A nanobody against an archaeal proteasome beta subunit

We begin with a nanobody of 123 residues that lays all three of its CDR loops against a largely helical patch of its target, proteasome subunit beta from a Thermoproteota archaeon. Every structure and binding outcome here is a computational estimate, and none has been measured.

Here is the target: MQVKNNGIYITGTTTVGITYKEGIILGADRRVSDAYNKKVAHKTGKKILQIDDHIVATIAGSVADAQFLIDQLRANAKLYKYYNNRPISVKSIANLASIILFNSRLFPYITEINIGGYDRYGPSLYTVDLLGSLTKEKYIARGSGSPYAMGLIEARYKPELELNEGIIIVVEALKSSISWDLFTGEGIDIAIVDKKGMRFLTEEEINYYISKVETEKR

And here is the starting nanobody: QVQLVESGGGLVQAGGSLRLSCAASGADFDDYAMTWFRQAPGKEREFVAAVSATGSITTYLPSVKGRFTISRDNAKNTVYLQMSSLKPEDTAVYYCGGSPLFGPRSSGLIGYWGQGTQVTVSS

Backbone model:
Amino acid sequence: MQVKNNGIYITGTTTVGITYKEGIILGADRRVSDAYNKKVAHKTGKKILQIDDHIVATIAGSVADAQFLIDQLRANAKLYKYYNNRPISVKSIANLASIILFNSRLFPYITEINIGGYDRYGPSLYTVDLLGSLTKEKYIARGSGSPYAMGLIEARYKPELELNEGIIIVVEALKSSISWDLFTGEGIDIAIVDKKGMRFLTEEEINYYISKVETEKR
Amino acid sequence: QVQLVESGGGLVQAGGSLRLSCAASGADFDDYAMTWFRQAPGKEREFVAAVSATGSITTYLPSVKGRFTISRDNAKNTVYLQMSSLKPEDTAVYYCGGSPLFGPRSSGLIGYWGQGTQVTVSS
Repeated sequence: MQVKNNGIYITGTTTVGITYKEGIILGADRRVSDAYNKKVAHKTGKKILQIDDHIVATIAGSVADAQFLIDQLRANAKLYKYYNNRPISVKSIANLASIILFNSRLFPYITEINIGGYDRYGPSLYTVDLLGSLTKEKYIARGSGSPYAMGLIEARYKPELELNEGIIIVVEALKSSISWDLFTGEGIDIAIVDKKGMRFLTEEEINYYISKVETEKR
Repeated sequence: QVQLVESGGGLVQAGGSLRLSCAASGADFDDYAMTWFRQAPGKEREFVAAVSATGSITTYLPSVKGRFTISRDNAKNTVYLQMSSLKPEDTAVYYCGGSPLFGPRSSGLIGYWGQGTQVTVSS
């Protein structure tokens, strides 16, 4: 069933996350689709969003719903820090996302979210579906390209990954999804969270790992 | 998972006092704000009082402010509700709940609930 276009855009045609030895890595493609008109709406969409200095998320589904959810999480992370004089934990943000989504289950946000970070409990990664189901995971993939990404992650993942190994897995997974999924494309973004906090890979770093993956396929 | 068990309820005369306890299990109790709600027969759960994760901030339903005191002991994984000057309208099942949110007025924003303890105030 198609609904008349009110500017509904979809993100997260492929989003991935993995834990590695010292932290977590999140990755996503950059394509934003106009689901109503079945076309690319944006080629530089941000699907990895920071919630706090030590917490990041990937978003999939309705752009507006996901942005609203992330804004709520950011606001509550700030209030928690104010009230308690310490940063909120990754688990607590994931629980809050679960509570917000479950509380709206009769009129759900059309969004799924992966939440990852590094806190006093170490690295952790959570996924929350649109009905508020919360799961802690070692690796995850969401969106229309997720079957392609997950198949590759399952084949490559091991418990004691080093950072470079983890980045290669994420790049391989996203490139597979770009190759096979109509709604995934326009390049990739990668964020890392470890003891030192969050950073995005630069375009130069991303290109380096893409090149490394492509030469090793030979 | 956090599990919560309330205790300390019972029958008390108007003007009397009770102390409710809520014992929590789980390693991350001190990450959560704690809230007491109450439910009279045929009514929705009503916010009563909340305390922040560290205990630094509290808030109260206006009708109980000055009569009830919420506190927590993070070393014992326990939250308390000291109730004094009790009135018949305070009669309800009292529930404790945990959430990363401090003081949500809607029970739908509480992630973890106990089973409740009955407080009955006779006139």

Residues are numbered sequentially along each chain, without an antibody numbering scheme. In CDR1, Asp28, Asp30 and Asp31 face the target's basic residues Lys91, Arg86 and Arg120. CDR2 sits against the target's Tyr83 and Asn84, at the end of a helix. CDR3 lies across the helices, with Pro100, Leu101 and Phe102 resting on the target's Ser92, Leu96 and Tyr83, respectively. We compare each mutant with the best design so far, which we call the parent sequence.

The first mutant is S52D, in CDR2, where Ser52 only brushes the target's Tyr83 and Asn84. Predicted affinity is far lower, and we keep the serine. The mutant cannot be placed reliably on the target, so we have no new contacts to read. One possibility is that a carboxylate is poorly tolerated beside the backbone carbonyls at the helix end.

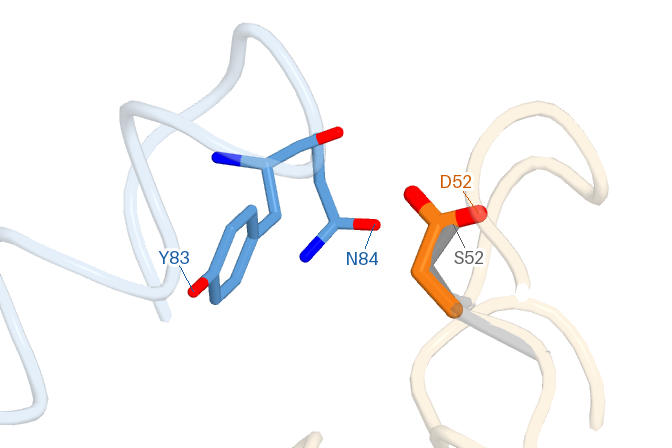
S52D, laid onto the parent's pose beside target Tyr83 and Asn84, with the old side chain gray, the new one orange and target residues blue. The close-ups each come from a single predicted structure, whose polar contacts are dashed; the discussion ignores those that don't recur across predictions.

Next we pair D31G in CDR1 with L101N in CDR3. Asp31 forms salt bridges with the target's Arg86 and Arg120, packs against and hydrogen-bonds to Tyr121, and bonds through its backbone to Tyr80. The binder's Leu101 rests on target Asn76 and Leu96. The calculation strongly disfavors this mutant, and it is dropped. No dependable complex emerges. Losing a charged anchor could be responsible, as could making a hydrophobic contact polar.

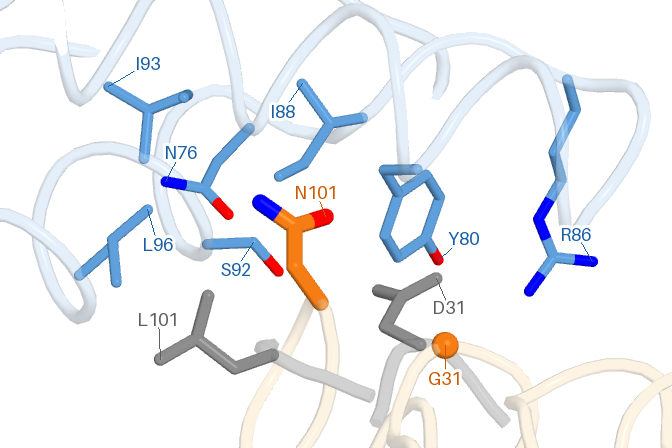
D31G and L101N, laid onto the parent's pose, with target residues including Asn76, Tyr80, Arg86 and Leu96.

Now take L101I alone, which changes the shape of that leucine against the target's Asn76 and Leu96. Predicted affinity is essentially unchanged, so the parent sequence stands. Isoleucine touches the same partners. Elsewhere, the backbone of binder Gly108 gains a hydrogen bond to target Asn103, while binder Tyr112 loses its bond to target Asn95. The site seems to accept either aliphatic shape.

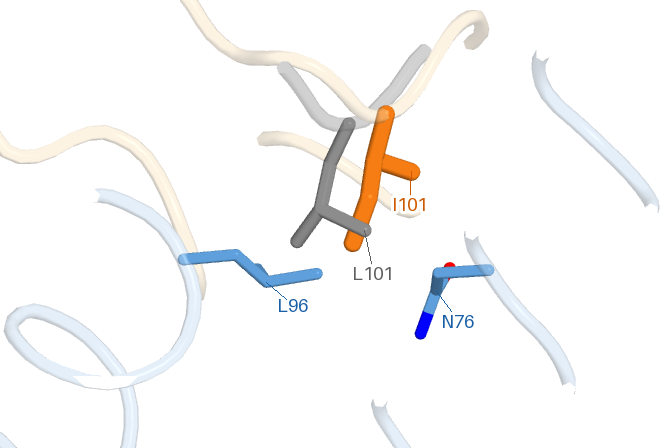
L101I beside target Asn76 and Leu96.

Back in CDR1, we combine D28E and D31P. Asp28 pairs with the target's Lys91, and Asp31 holds the network around the target's arginines. This mutant is predicted to bind much more weakly and is set aside. Its position on the target is uncertain. Glutamate keeps the charge, whereas proline removes it and constrains the backbone, so we might suspect D31P, though the pair does not isolate it.

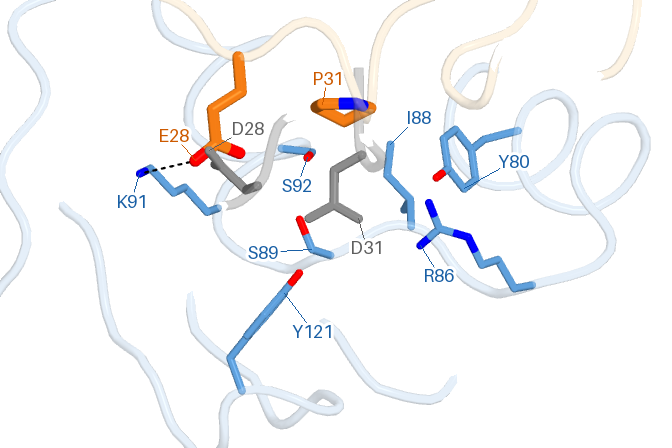
D28E and D31P, with target residues including Tyr80, Arg86, Lys91 and Tyr121.

The following mutant carries D30W in CDR1 and S99R in CDR3. Asp30 has a salt bridge to target Arg120 and a backbone hydrogen bond to target Arg86, while Ser99 grazes target Ile99. Together the replacements are predicted to impair binding severely, and neither is kept. There is no trustworthy structure to inspect. Both add bulk, and both make the binder more positive near a basic surface, which may explain the loss.

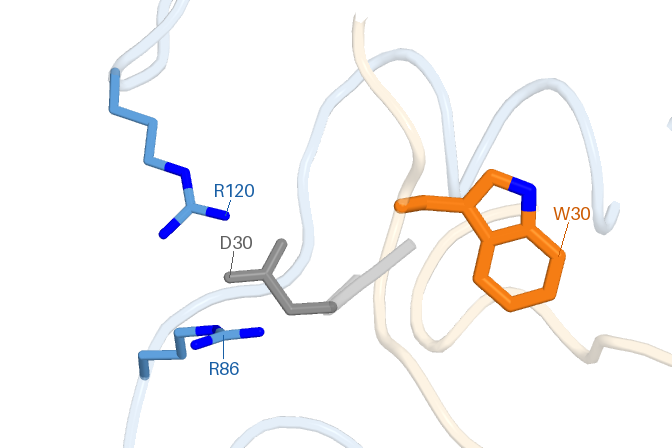
D30W, laid onto the parent's pose, beside target Arg86 and Arg120.

Within CDR2, we try T54D with I57V. Thr54 lies against the target's Asn84 and hydrogen-bonds to it through both backbone and side chain, and Ile57 leans on target Tyr83. Predicted affinity comes out far lower, leaving the parent sequence in place. The calculation does not settle on a binding geometry. As with S52D, an acid near this helix end may be unwelcome, but the shorter valine could also cost packing.

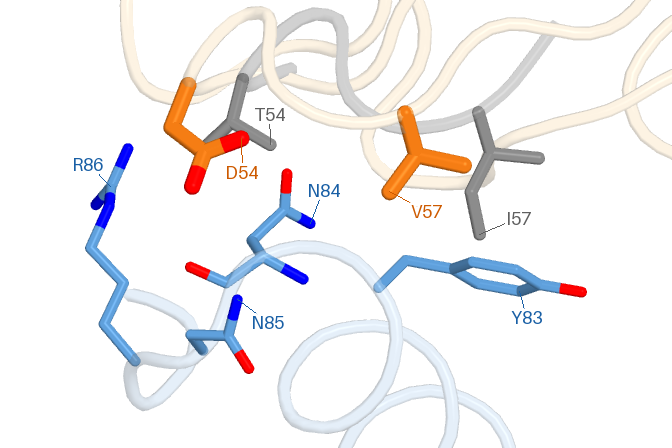
T54D and I57V, with target Tyr83, Asn84, Asn85 and Arg86.

What about S52Q together with F102L? Ser52 lightly touches the target's Tyr83 and Asn84, and Phe102, from CDR3, packs against that same tyrosine. This mutant is disfavored by the calculation, and we leave it behind. Gln52 only skims target Asn84, Leu102 contacts target Leu79 and Tyr83, and binder Gly108 gains its backbone bond to target Asn103. These contacts do not readily explain the decline. Glutamine may be too long, or the aromatic ring may be missed.

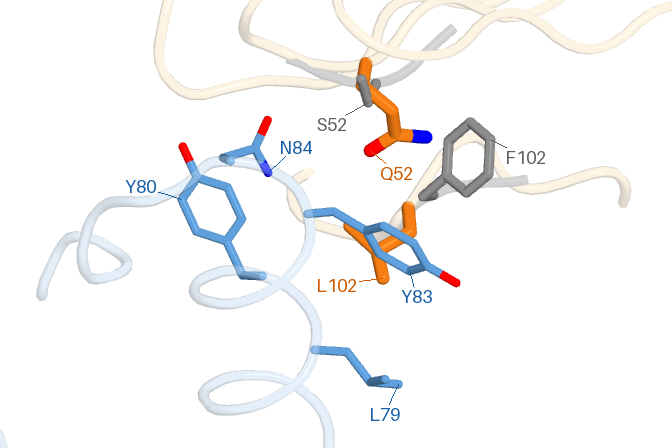
S52Q and F102L, with target Leu79, Tyr80, Tyr83 and Asn84.

Then comes P100F, in CDR3, where the proline sits on the target's Ser92. The replacement is predicted to impair binding greatly, so proline stays. We get no reliable placement for the mutant. A phenyl ring may be too large for this space, and the loop may also depend on proline's rigidity.

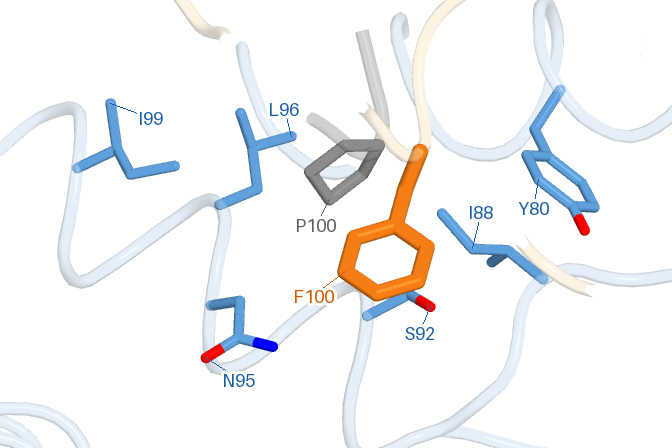
P100F, with target residues including Tyr80, Ser92, Asn95 and Leu96.

Further along CDR3 is L109I. Leu109 makes only glancing contact with the target's Ile99 and Asn103. The mutant is predicted to bind far more weakly and is not retained. Ile109 has no persistent contact with the target, although binder Pro100 picks up target Leu96. Such small contact changes hardly account for so large an effect. Perhaps branching close to the backbone disturbs the loop or shortens the side chain's reach.

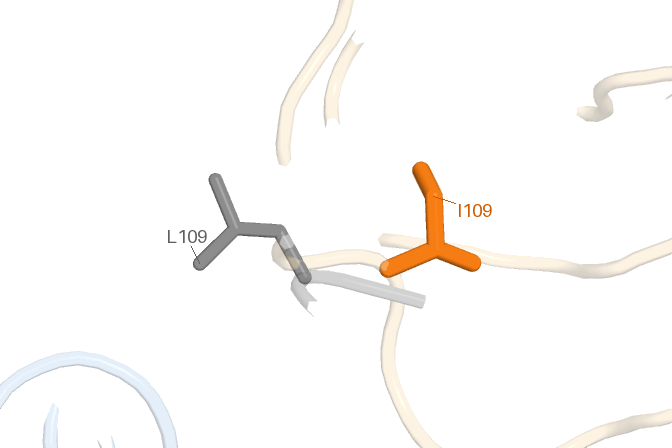
L109I, with the parent laid onto the mutant's pose and no target residue near enough to draw.

Staying in CDR3, we combine P100A and Y112F. Pro100 rests on target Ser92, and Tyr112 hydrogen-bonds to target Asn95. Predicted affinity is lower, and the parent sequence is unchanged. Ala100 now lies against the target's Tyr80 and Leu96, while Phe112 finds no lasting partner. The cost could come from a more flexible loop, from the missing hydroxyl, or from both.

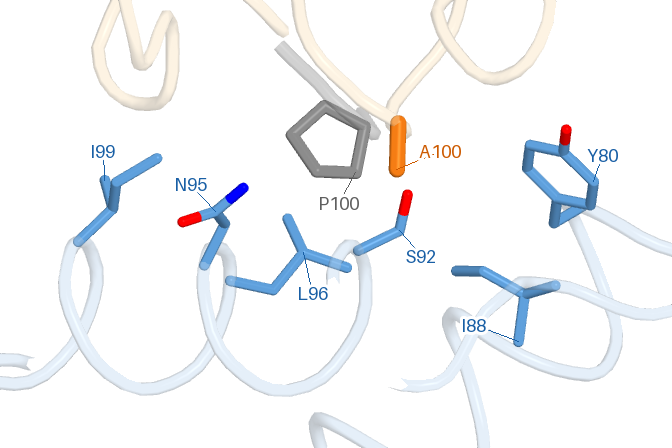
P100A, with target residues including Tyr80, Ser92 and Leu96.

Our next mutant joins D31V to F102W, changing the aspartate that bridges the target's arginines and the phenylalanine on target Tyr83. It is heavily disfavored by the calculation and goes no further. Without a credible complex, we cannot tell whether tryptophan fits. Every mutant lacking Asp31 has fared very poorly, which suggests that the aspartate matters, although each carries a second replacement.

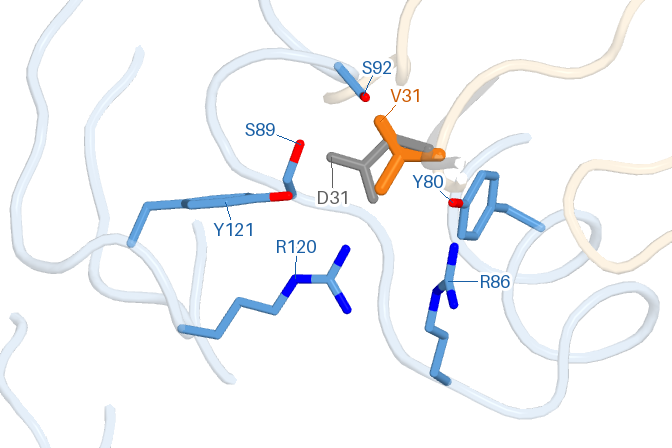
D31V, laid onto the parent's pose, with target residues including Arg86, Arg120 and Tyr121.

Now consider S52N with L101I. Ser52 is in faint contact with target Tyr83 and Asn84, and Leu101 lies on target Asn76 and Leu96. This pair is predicted to improve binding, and the mutant becomes the parent sequence. Asn52 hydrogen-bonds to the backbone of target Tyr83, while binder Ser56 gives up its own bond there. The binder's Thr54 loses its packing and backbone bond with target Asn84. Ile101 keeps the leucine's partners, and binder Gly108 bonds to target Asn103.

Because L101I alone makes little difference, S52N is the likelier source of the gain. Its amide can donate a hydrogen bond, which aspartate cannot, and its length may suit the gap better than that of serine or glutamine.

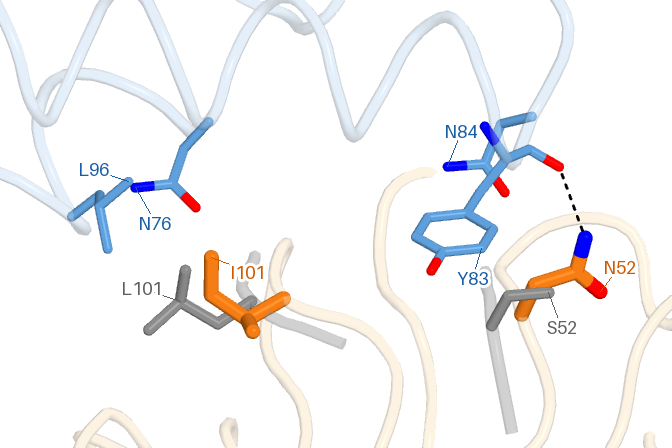
S52N and L101I, with target Asn76, Tyr83, Asn84 and Leu96.

On this background we make L109F, at a leucine that now packs against the target's Ile99. Predicted affinity is higher, and the replacement joins the parent sequence. Phe109 reaches target Leu96, as does binder Pro100, while binder Tyr32 loses its hydrogen bond to target Asn95. The ring probably covers the hydrophobic face of the helix more fully. Like leucine, and unlike isoleucine, it is also unbranched next to the backbone.

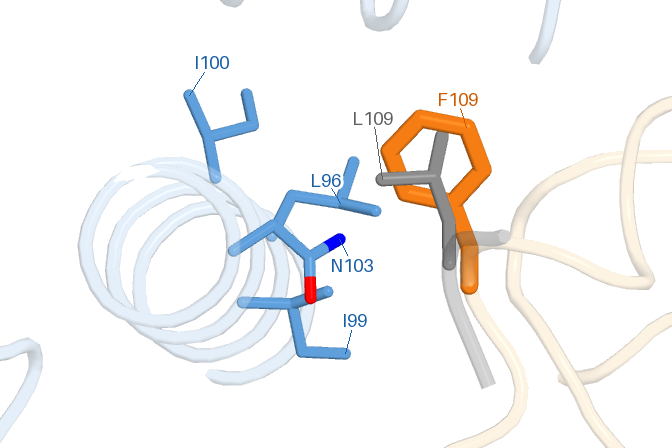
L109F, with target Leu96, Ile99, Ile100 and Asn103.

We turn to I57Y in CDR2 with G111L in CDR3. Ile57 packs against target Tyr83, whereas Gly111 has no consistent contact with the target. The mutant is predicted to bind more tightly, so both replacements carry forward. Tyr57 stays on target Tyr83, and Leu111 settles against target Asn95 and Ile99. The target's Asn84 gains a hydrogen bond from binder Asn52 and packing from binder Thr54. Meanwhile, binder Pro100 loses contact with target Tyr80, and binder Gly108 its bond to target Asn103. Leucine plausibly buries surface that glycine leaves open, but either replacement could contribute.

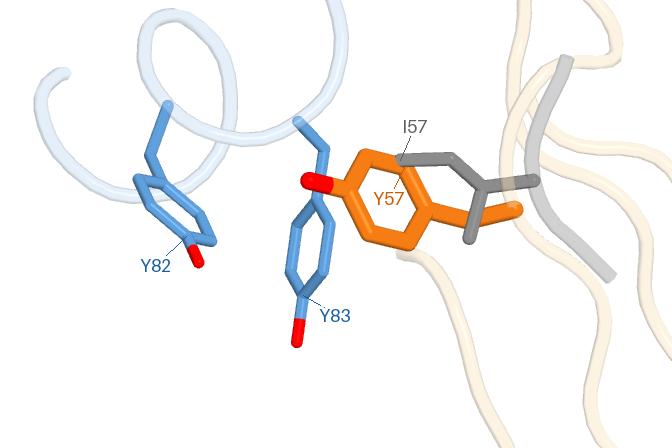
I57Y beside target Tyr82 and Tyr83.

With Y57L, we exchange the tyrosine resting on target Tyr83 for an aliphatic side chain. Predicted affinity stays about level, and the parent sequence keeps its tyrosine. Leu57 still packs against target Tyr83, though binder Asn52 loses its bond to target Asn84. An aromatic ring appears unnecessary here, which hints, without proving it, that G111L matters more in the preceding pair.

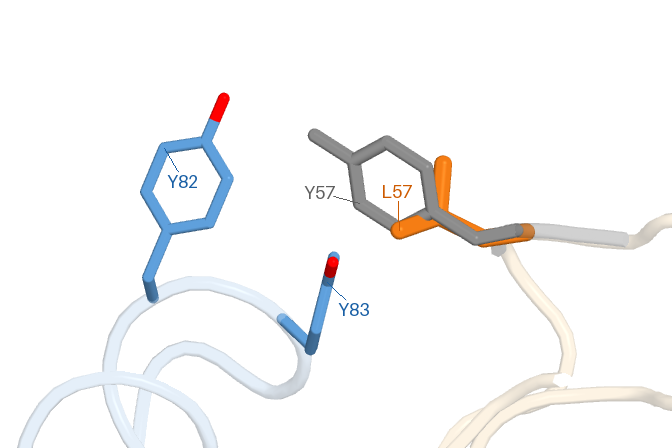
Y57L beside target Tyr82 and Tyr83.

The best design overall therefore carries S52N, I57Y, L101I, L109F and G111L. Its predicted affinity is far higher than that of the starting nanobody, and its interface is modelled with confidence.

Here is its sequence: QVQLVESGGGLVQAGGSLRLSCAASGADFDDYAMTWFRQAPGKEREFVAAVNATGSYTTYLPSVKGRFTISRDNAKNTVYLQMSSLKPEDTAVYYCGGSPIFGPRSSGFILYWGQGTQVTVSS

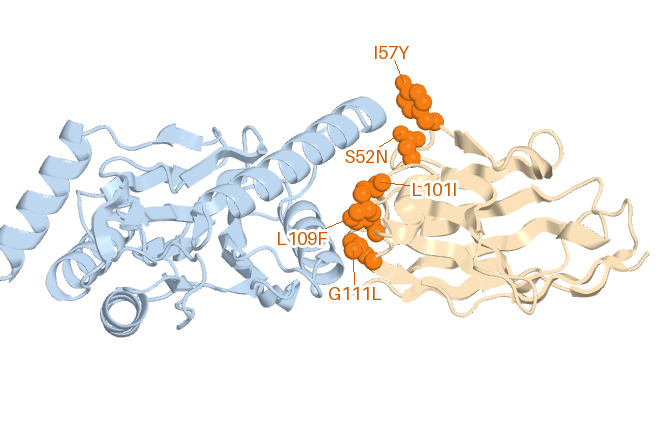
The whole final complex, with the target pale blue, the binder pale orange and the side chains that differ from the start as orange spheres.

So what does this target want from a binder? In CDR1, the predictions favor keeping the acids, with Asp28 facing target Lys91, Asp30 and Asp31 facing target Arg120, and Asp31 also engaging target Tyr80 and Tyr121. In CDR2, they favor neutral hydrogen bonding to the target's Tyr83 and Asn84, particularly from asparagine at position 52, with tyrosine or leucine at 57 for packing.

In CDR3, the calculation favors hydrophobic cover for the helices. Pro100, Ile101 and Phe109 gather on target Leu96, Phe109 and Leu111 cover target Ile99, and Phe102 meets target Tyr83, while Arg105 adds a hydrogen bond to target Asn76. The clearest things to avoid in the binder are aspartate at 52, phenylalanine at 100 and isoleucine at 109, each strongly disfavored on its own. With less certainty, because the evidence comes from paired replacements, the predictions also argue against removing Asp30 or Asp31, placing an acid at 54, or making position 101 polar.